The target is a transcriptional regulator from Streptomyces: MTITPPCDSLAVVTEEPWRVRFQREDELVEQLQSQLLEAAKRRAAALHDGVAELGTVYKVAKAVGKSYTAVSHAIKKYPTTE

The starting design is a 68-residue minibinder: MSDREILSKISSNLSLISDLIKDNKDELESEASSSGGGNTIAAQLKAVKKRLKDLYNEVKARVAASDD

The site runs along a target helix, from the aromatic W18 and F22, past the acidic E25 and D26, to a largely nonpolar stretch of L28, V29, L32, L36 and A40, with R43 and K77 at the far end. The binder lays two helices against it. All structures and binding effects here are model predictions, and experiments might show otherwise.

Each round edits the reference, the best design so far. Positions always refer to the binder, and names such as W18 refer to the target unless marked as the binder's.

## Round 1: positions 1 and 24

The edits are M to E at position 1, whose backbone hydrogen-bonds to R19, and N to T at position 24, which touches L36 and hydrogen-bonds to K77. The variant is predicted to bind worse. The R19 and L36 contacts persist, but the K77 bond goes, perhaps because threonine is too short. Position 9 also loses its salt bridge to D26.

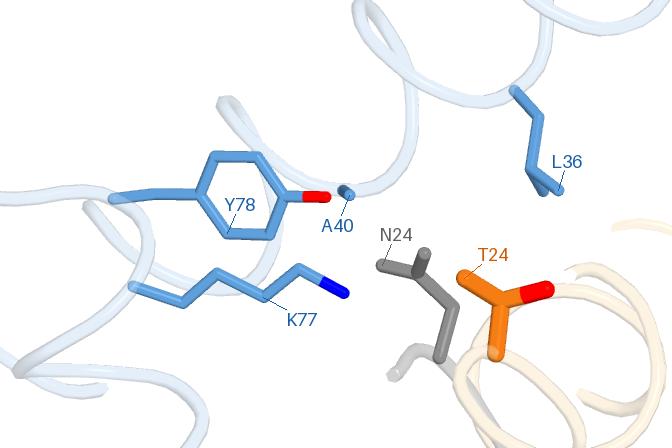
N to T at position 24, with the old side chain gray, the new one orange, and target L36, A40, K77 and Y78 blue. Each close-up shows one of several predicted models, with close polar atoms joined by dashes; the description keeps to bonds found in a majority of the models.

## Round 2: positions 3 and 48

D to E at position 3 lengthens a residue that touches W18 and pairs with R19, while V to S at position 48 replaces a contact partner of L28. Predicted binding is essentially unchanged. The glutamate keeps only W18, and the serine hydrogen-bonds to E25. Gains and losses may cancel.

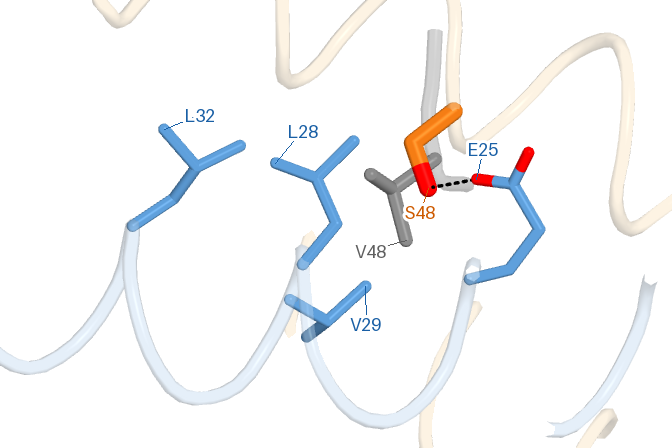
V to S at position 48, beside target E25, L28, V29 and L32.

## Round 3: positions 3, 16, 24 and 28

The first helix takes D to K at position 3 (against W18 and R19), L to P at position 16 (Q33), N to M at position 24 (L36, K77) and L to Y at position 28 (L36). The modelled interface deteriorates sharply, and the binder cannot be placed reliably. Proline may disrupt the helix and lysine may repel R19, though neither is tested alone.

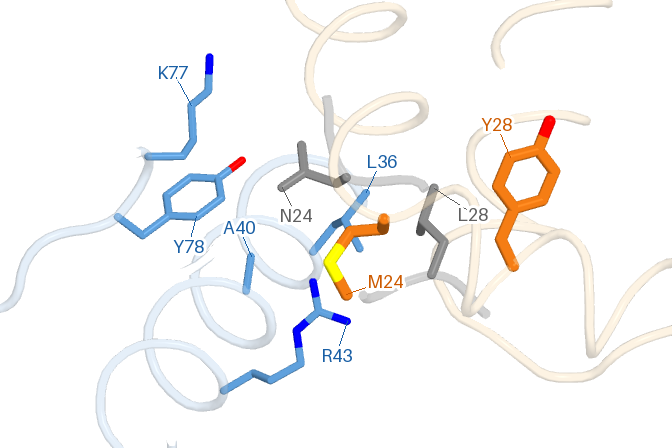
N to M at position 24 and L to Y at position 28, near target L36, A40, R43 and K77.

## Round 4: positions 20 and 30

L to N at position 20 alters a residue resting on Q33 and L36, and S to E at position 30 one that grazes R43. Predicted binding stays about level. The asparagine retains only L36, while the glutamate forms a salt bridge with R43, possibly offsetting the lost packing.

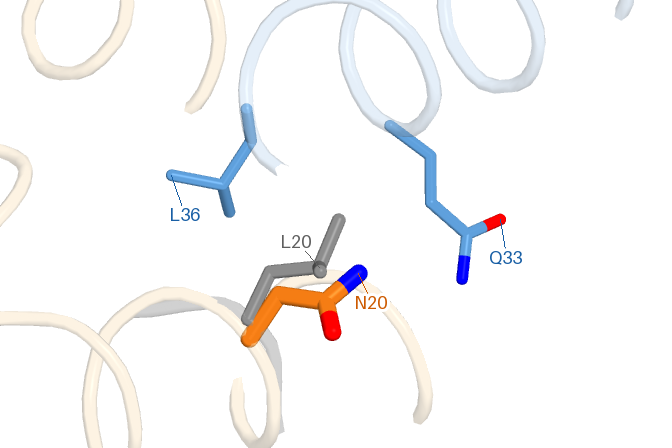
L to N at position 20, with target Q33 and L36.

## Round 5: positions 6, 16, 23 and 51

This round combines I to M at position 6 (against W18, R19 and F22), L to N at position 16 (Q33), D to L at position 23 (backbone bond to K77) and R to H at position 51 (salt bridge to E25). Predicted binding is reduced. No dependable arrangement emerges, so the cause is uncertain, but the shorter, mostly neutral histidine is probably a poorer partner for E25.

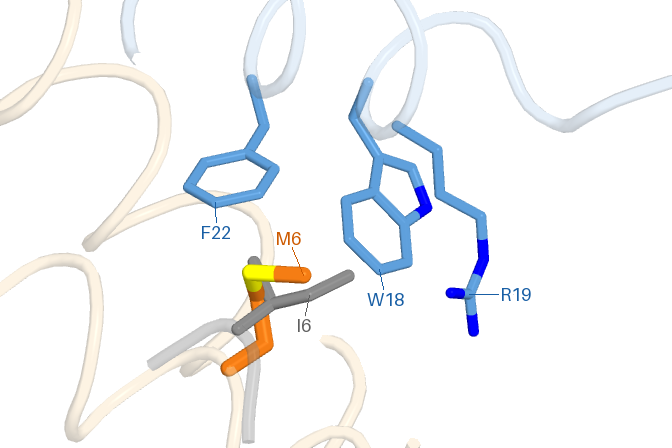
I to M at position 6, overlaid on the reference's pose beside target W18, R19 and F22.

## Round 6: positions 9, 24, 31 and 48

The edits are K to A at position 9 (against F22 and D26), N to T at position 24 (L36, K77), E to S at position 31 (skimming A39) and V to P at position 48 (L28). The variant is predicted to bind far worse, and its placement is unresolved. A proline within the second helix and the loss of a charge facing D26 are both plausible causes.

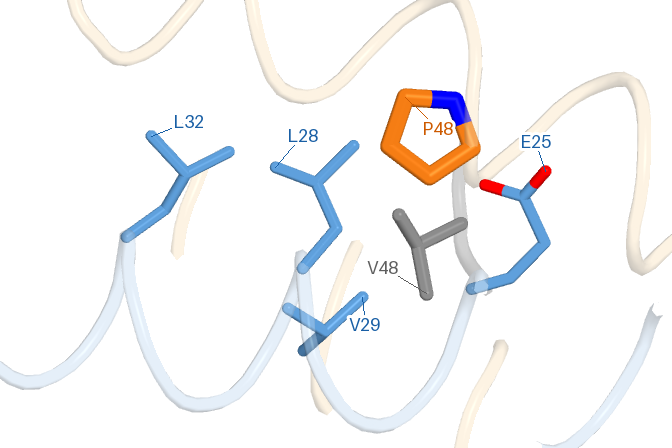
V to P at position 48, near target E25, L28, V29 and L32.

## Round 7: positions 9 and 40

K to R at position 9 changes the residue lying on F22 and pairing with D26. T to S at position 40 falls in a loop without lasting target contact. Predicted binding is improved, and this variant becomes the reference.

The arginine lies against F22 and D26 and forms salt bridges with both D26 and E30. Binder D26 and E29 also pair with target K66. Since position 40 stays out of contact, the likelier cause is arginine's broad guanidinium group, which suits neighbouring carboxylates.

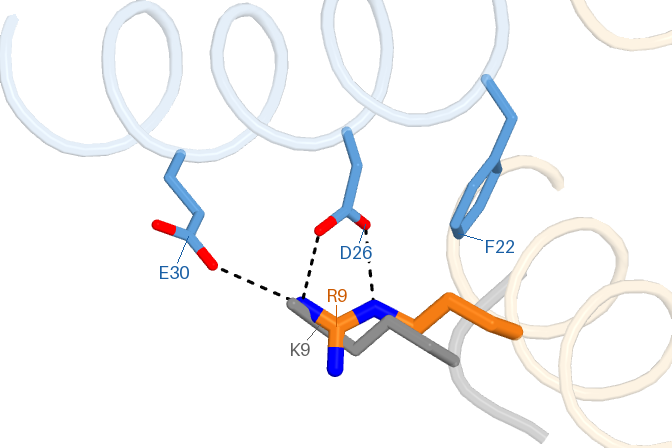
K to R at position 9, with target F22, D26 and E30.

## Round 8: positions 9 and 16

R to D at position 9 reverses the charge facing D26 and E30, and L to A at position 16 shortens the side chain on Q33. The modelled interface deteriorates. The aspartate touches only F22, the alanine loses Q33, and contacts with R19 fall away nearby. Repulsion from the acidic patch probably contributes.

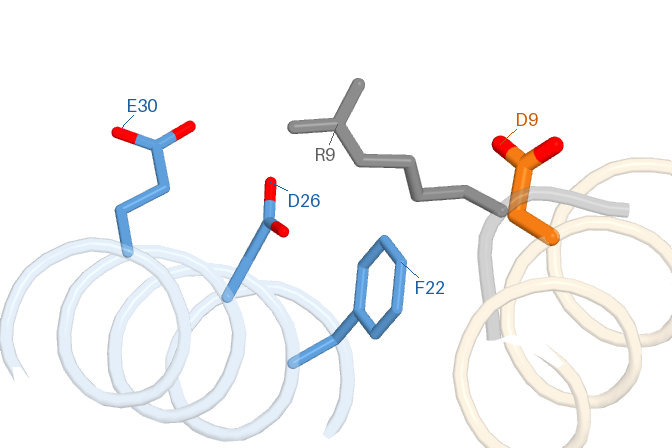
R to D at position 9, with target F22, D26 and E30.

## Round 9: positions 9, 27, 48 and 51

R to M at position 9 (against F22, D26 and E30) comes with E to Q at position 27 (A40, R43), V to L at position 48 (L28) and R to A at position 51 (E25). Predicted binding is greatly reduced. The model settles on no trustworthy complex, perhaps because three salt-bridging side chains disappear together.

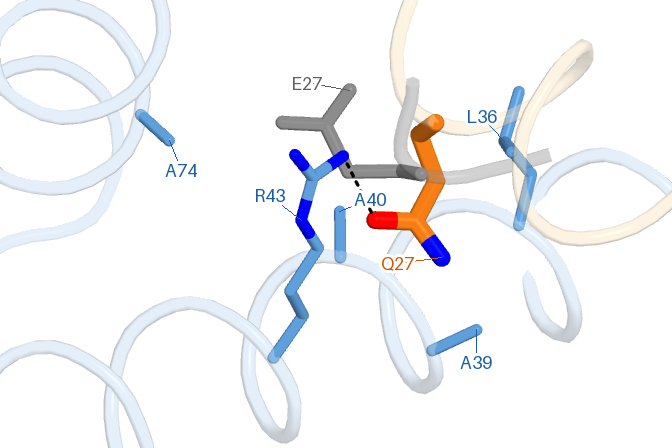
E to Q at position 27, near target L36, A39, A40 and R43.

## Round 10: positions 20 and 41

The edits are L to I at position 20, which meets Q33 and L36, and I to S at position 41, which meets Q35 and L36. The variant is predicted to bind much worse. The new isoleucine holds only Q33, the serine merely brushes L32, and binder R9 loses E30. Both edited residues release L36, suggesting that this leucine needs nonpolar cover.

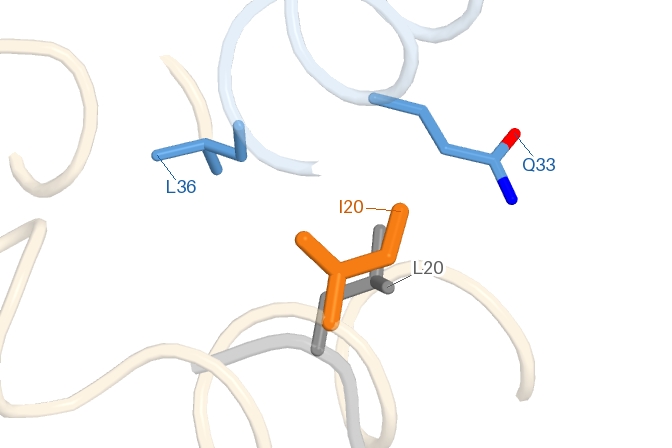
L to I at position 20, with target Q33 and L36.

## Round 11: positions 27, 34, 48 and 50

E to V at position 27 (against A40 and R43) and V to S at position 48 (L28) accompany two edits off the interface, S to A at position 34 and K to A at position 50. Predicted binding is about the same. The valine covers L36, A39 and A40, and the serine bonds to E25. Lost polar links to R43 and K77 may balance these gains.

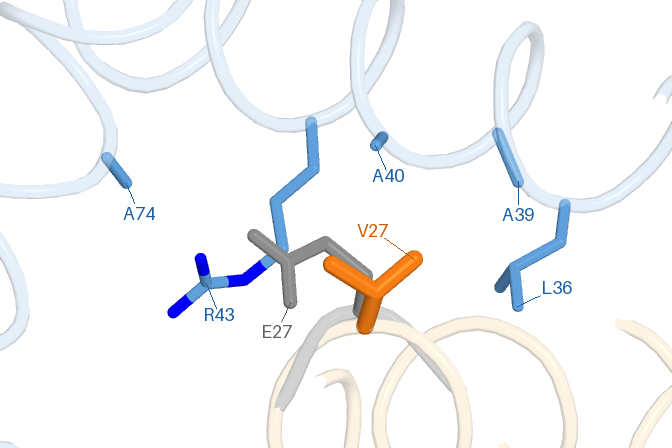
E to V at position 27, near target L36, A39, A40 and R43.

## Round 12: positions 9, 13, 17 and 48

The edits are R to K at position 9 (against F22, D26 and E30), N to Q at position 13 (D26, V29), I to L at position 17 (V29) and V to A at position 48 (L28). Predicted binding is reduced. The glutamine still bonds to D26 and the leucine keeps V29, but the lysine makes no salt bridge and the alanine scarcely reaches the target. Even conservative changes in shape seem able to loosen the fit.

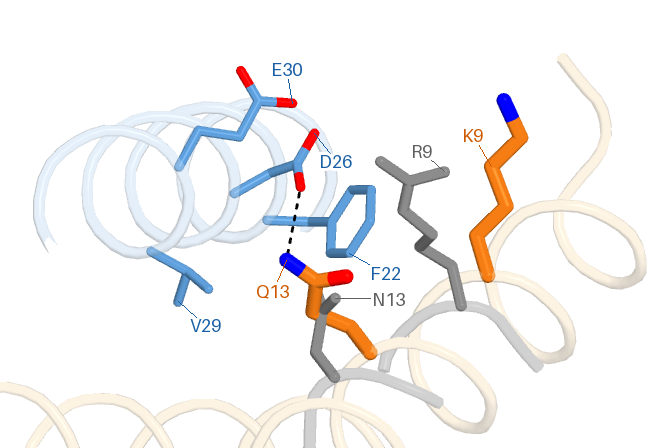
R to K at position 9 and N to Q at position 13, with target F22, D26, V29 and E30.

## Round 13: positions 41 and 45

The second helix takes I to N at position 41, which rests on Q35 and L36, and L to F at position 45, which rests on L32. The modelled interface deteriorates. The phenylalanine reaches both L32 and L36, but the asparagine makes only glancing contacts. As in round 10, a polar residue at position 41 appears ill suited to this surface.

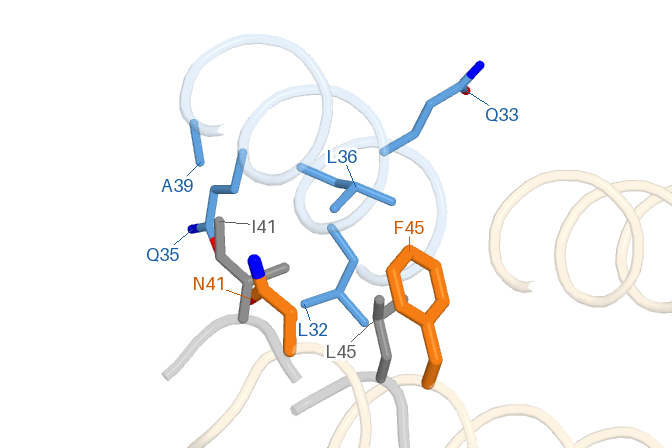
I to N at position 41 and L to F at position 45, near target L32, Q35 and L36.

## Round 14: positions 5 and 31

E to D at position 5 lies off the interface, and E to S at position 31 alters a residue just touching A39. The variant is predicted to bind worse. The aspartate stays out of contact and the serine grazes R43. Hydrogen bonds to K77 vanish elsewhere, but the contacts offer no clear explanation.

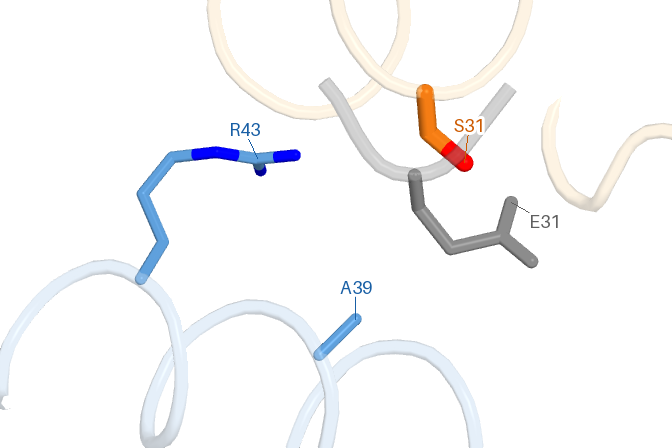
E to S at position 31, with target A39 and R43.

## Round 15: positions 3 and 27

D to E at position 3 (against W18, paired with R19) joins E to V at position 27 (against A40, paired with R43). The variant is predicted to bind better and becomes the reference.

Both salt bridges go, as do the hydrogen bonds to K77. The glutamate keeps W18, and the valine sits on L36, A39 and A40, a nonpolar patch that plausibly suits it. Each edit has appeared earlier without net gain, so any benefit seems to depend on context.

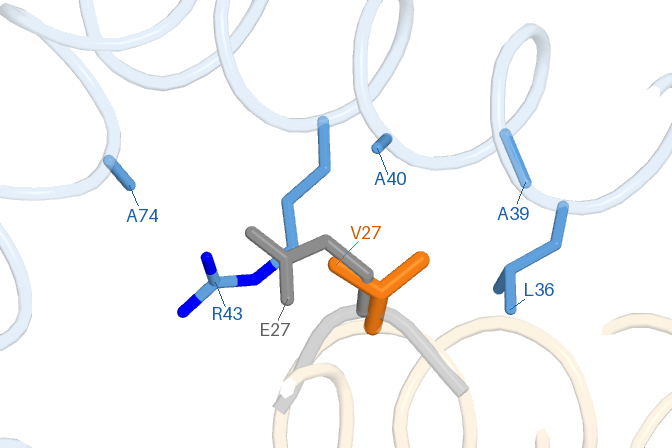
E to V at position 27, beside target L36, A39, A40 and R43.

## Round 16: positions 11 and 50

S to A at position 11 and K to S at position 50 change residues with no persistent target contact. Predicted binding is essentially unchanged, probably because neither replacement engages the target either.

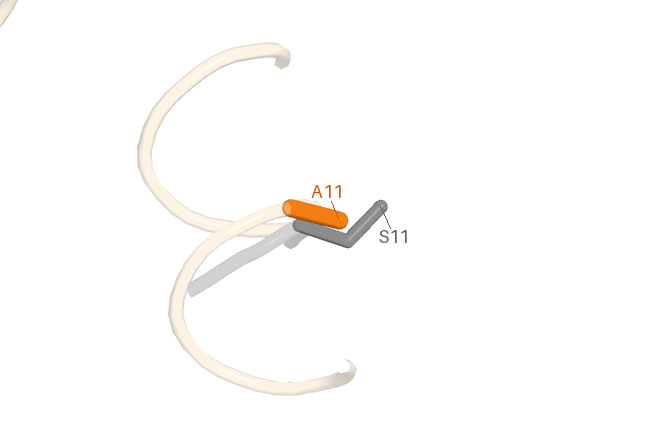
S to A at position 11, with no target residue close enough to show.

## Round 17: positions 11, 33, 48 and 49

V to S at position 48, against L28, comes with three edits outside the interface: S to A at position 11, S to R at position 33 and K to H at position 49. The modelled interface improves, and all four edits enter the reference.

The serine trades L28 for a hydrogen bond to E25, while the others remain out of contact. That same bond accompanies no net gain in rounds 2 and 11, so it does not by itself explain the result.

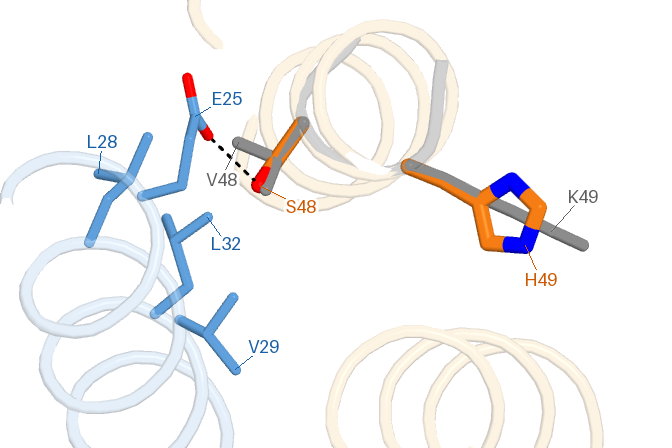
V to S at position 48 and K to H at position 49, near target E25, L28, V29 and L32.

## Round 18: positions 1 and 9

M to W at position 1 replaces a residue touching F22, with a backbone bond to R19. R to H at position 9 replaces the arginine lying on F22 and pairing with D26. Predicted binding is sharply reduced. The tryptophan keeps the backbone bond but loses F22. The histidine keeps F22 but offers D26 only a hydrogen bond, likely a poor substitute for a charge pair.

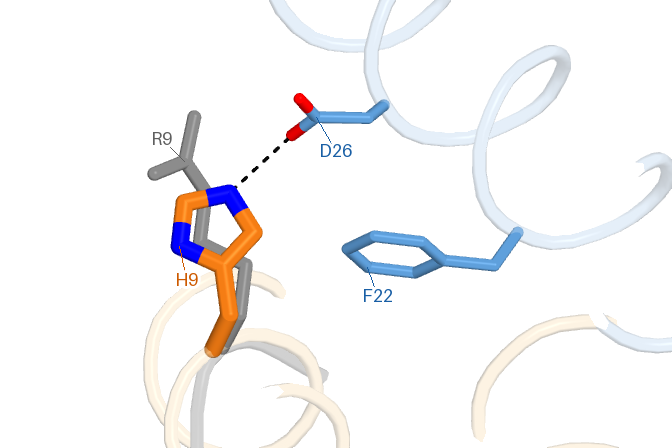
R to H at position 9, with target F22 and D26.

## Round 19: positions 14 and 35

L to I at position 14 and S to A at position 35 both lie away from the contact surface. Predicted binding holds about steady. Neither new residue engages the target, which probably explains the tolerance, and the reference stands.

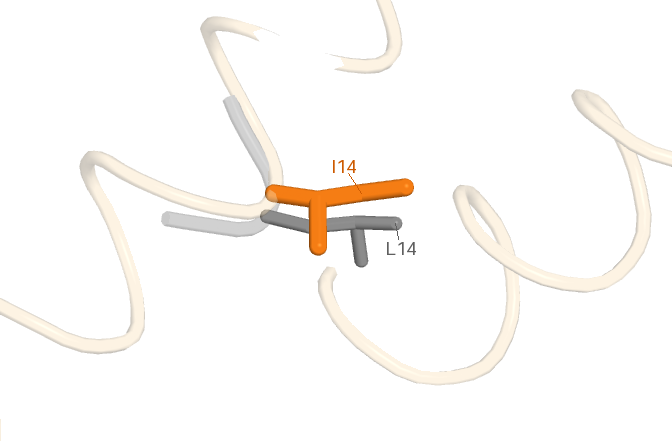
L to I at position 14, with no target residue near enough to draw.

## What the target wants

The best design is the reference from round 17: MSEREILSRIASNLSLISDLIKDNKDVLESEARSSGGGNSIAAQLKASHKRLKDLYNEVKARVAASDD

It carries binder E3, R9, A11, V27, R33, S40, S48 and H49. It is predicted to bind far better than the start, with a confidently modelled interface.

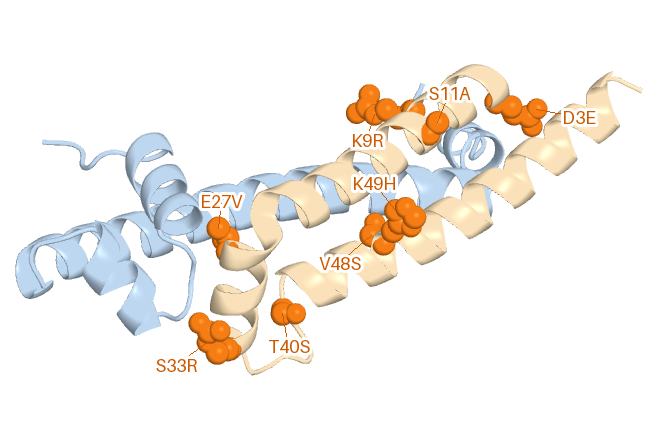
The final complex, with the target pale blue, the binder pale orange and side chains that differ from the start as orange spheres.

The predictions favor positive charge opposite the target's acidic patch: arginine at position 9 for D26 and at position 51 for E25, supported by hydrogen bonds from asparagine at position 13 and serine at position 48. On either side they favor nonpolar cover. Binder I6, I10, L55 and V59 gather around target W18 and F22, while binder L20, V27, L28, I41 and L45 cover the stretch from target L32 to A40. Salt bridges to R19 and R43 and hydrogen bonds to K77 appear dispensable.

The predictions disfavor replacing the arginine at position 9 or 51, putting a polar residue at position 41, and introducing proline into either helix. Because every round combines edits, these preferences are inferences from recurring patterns.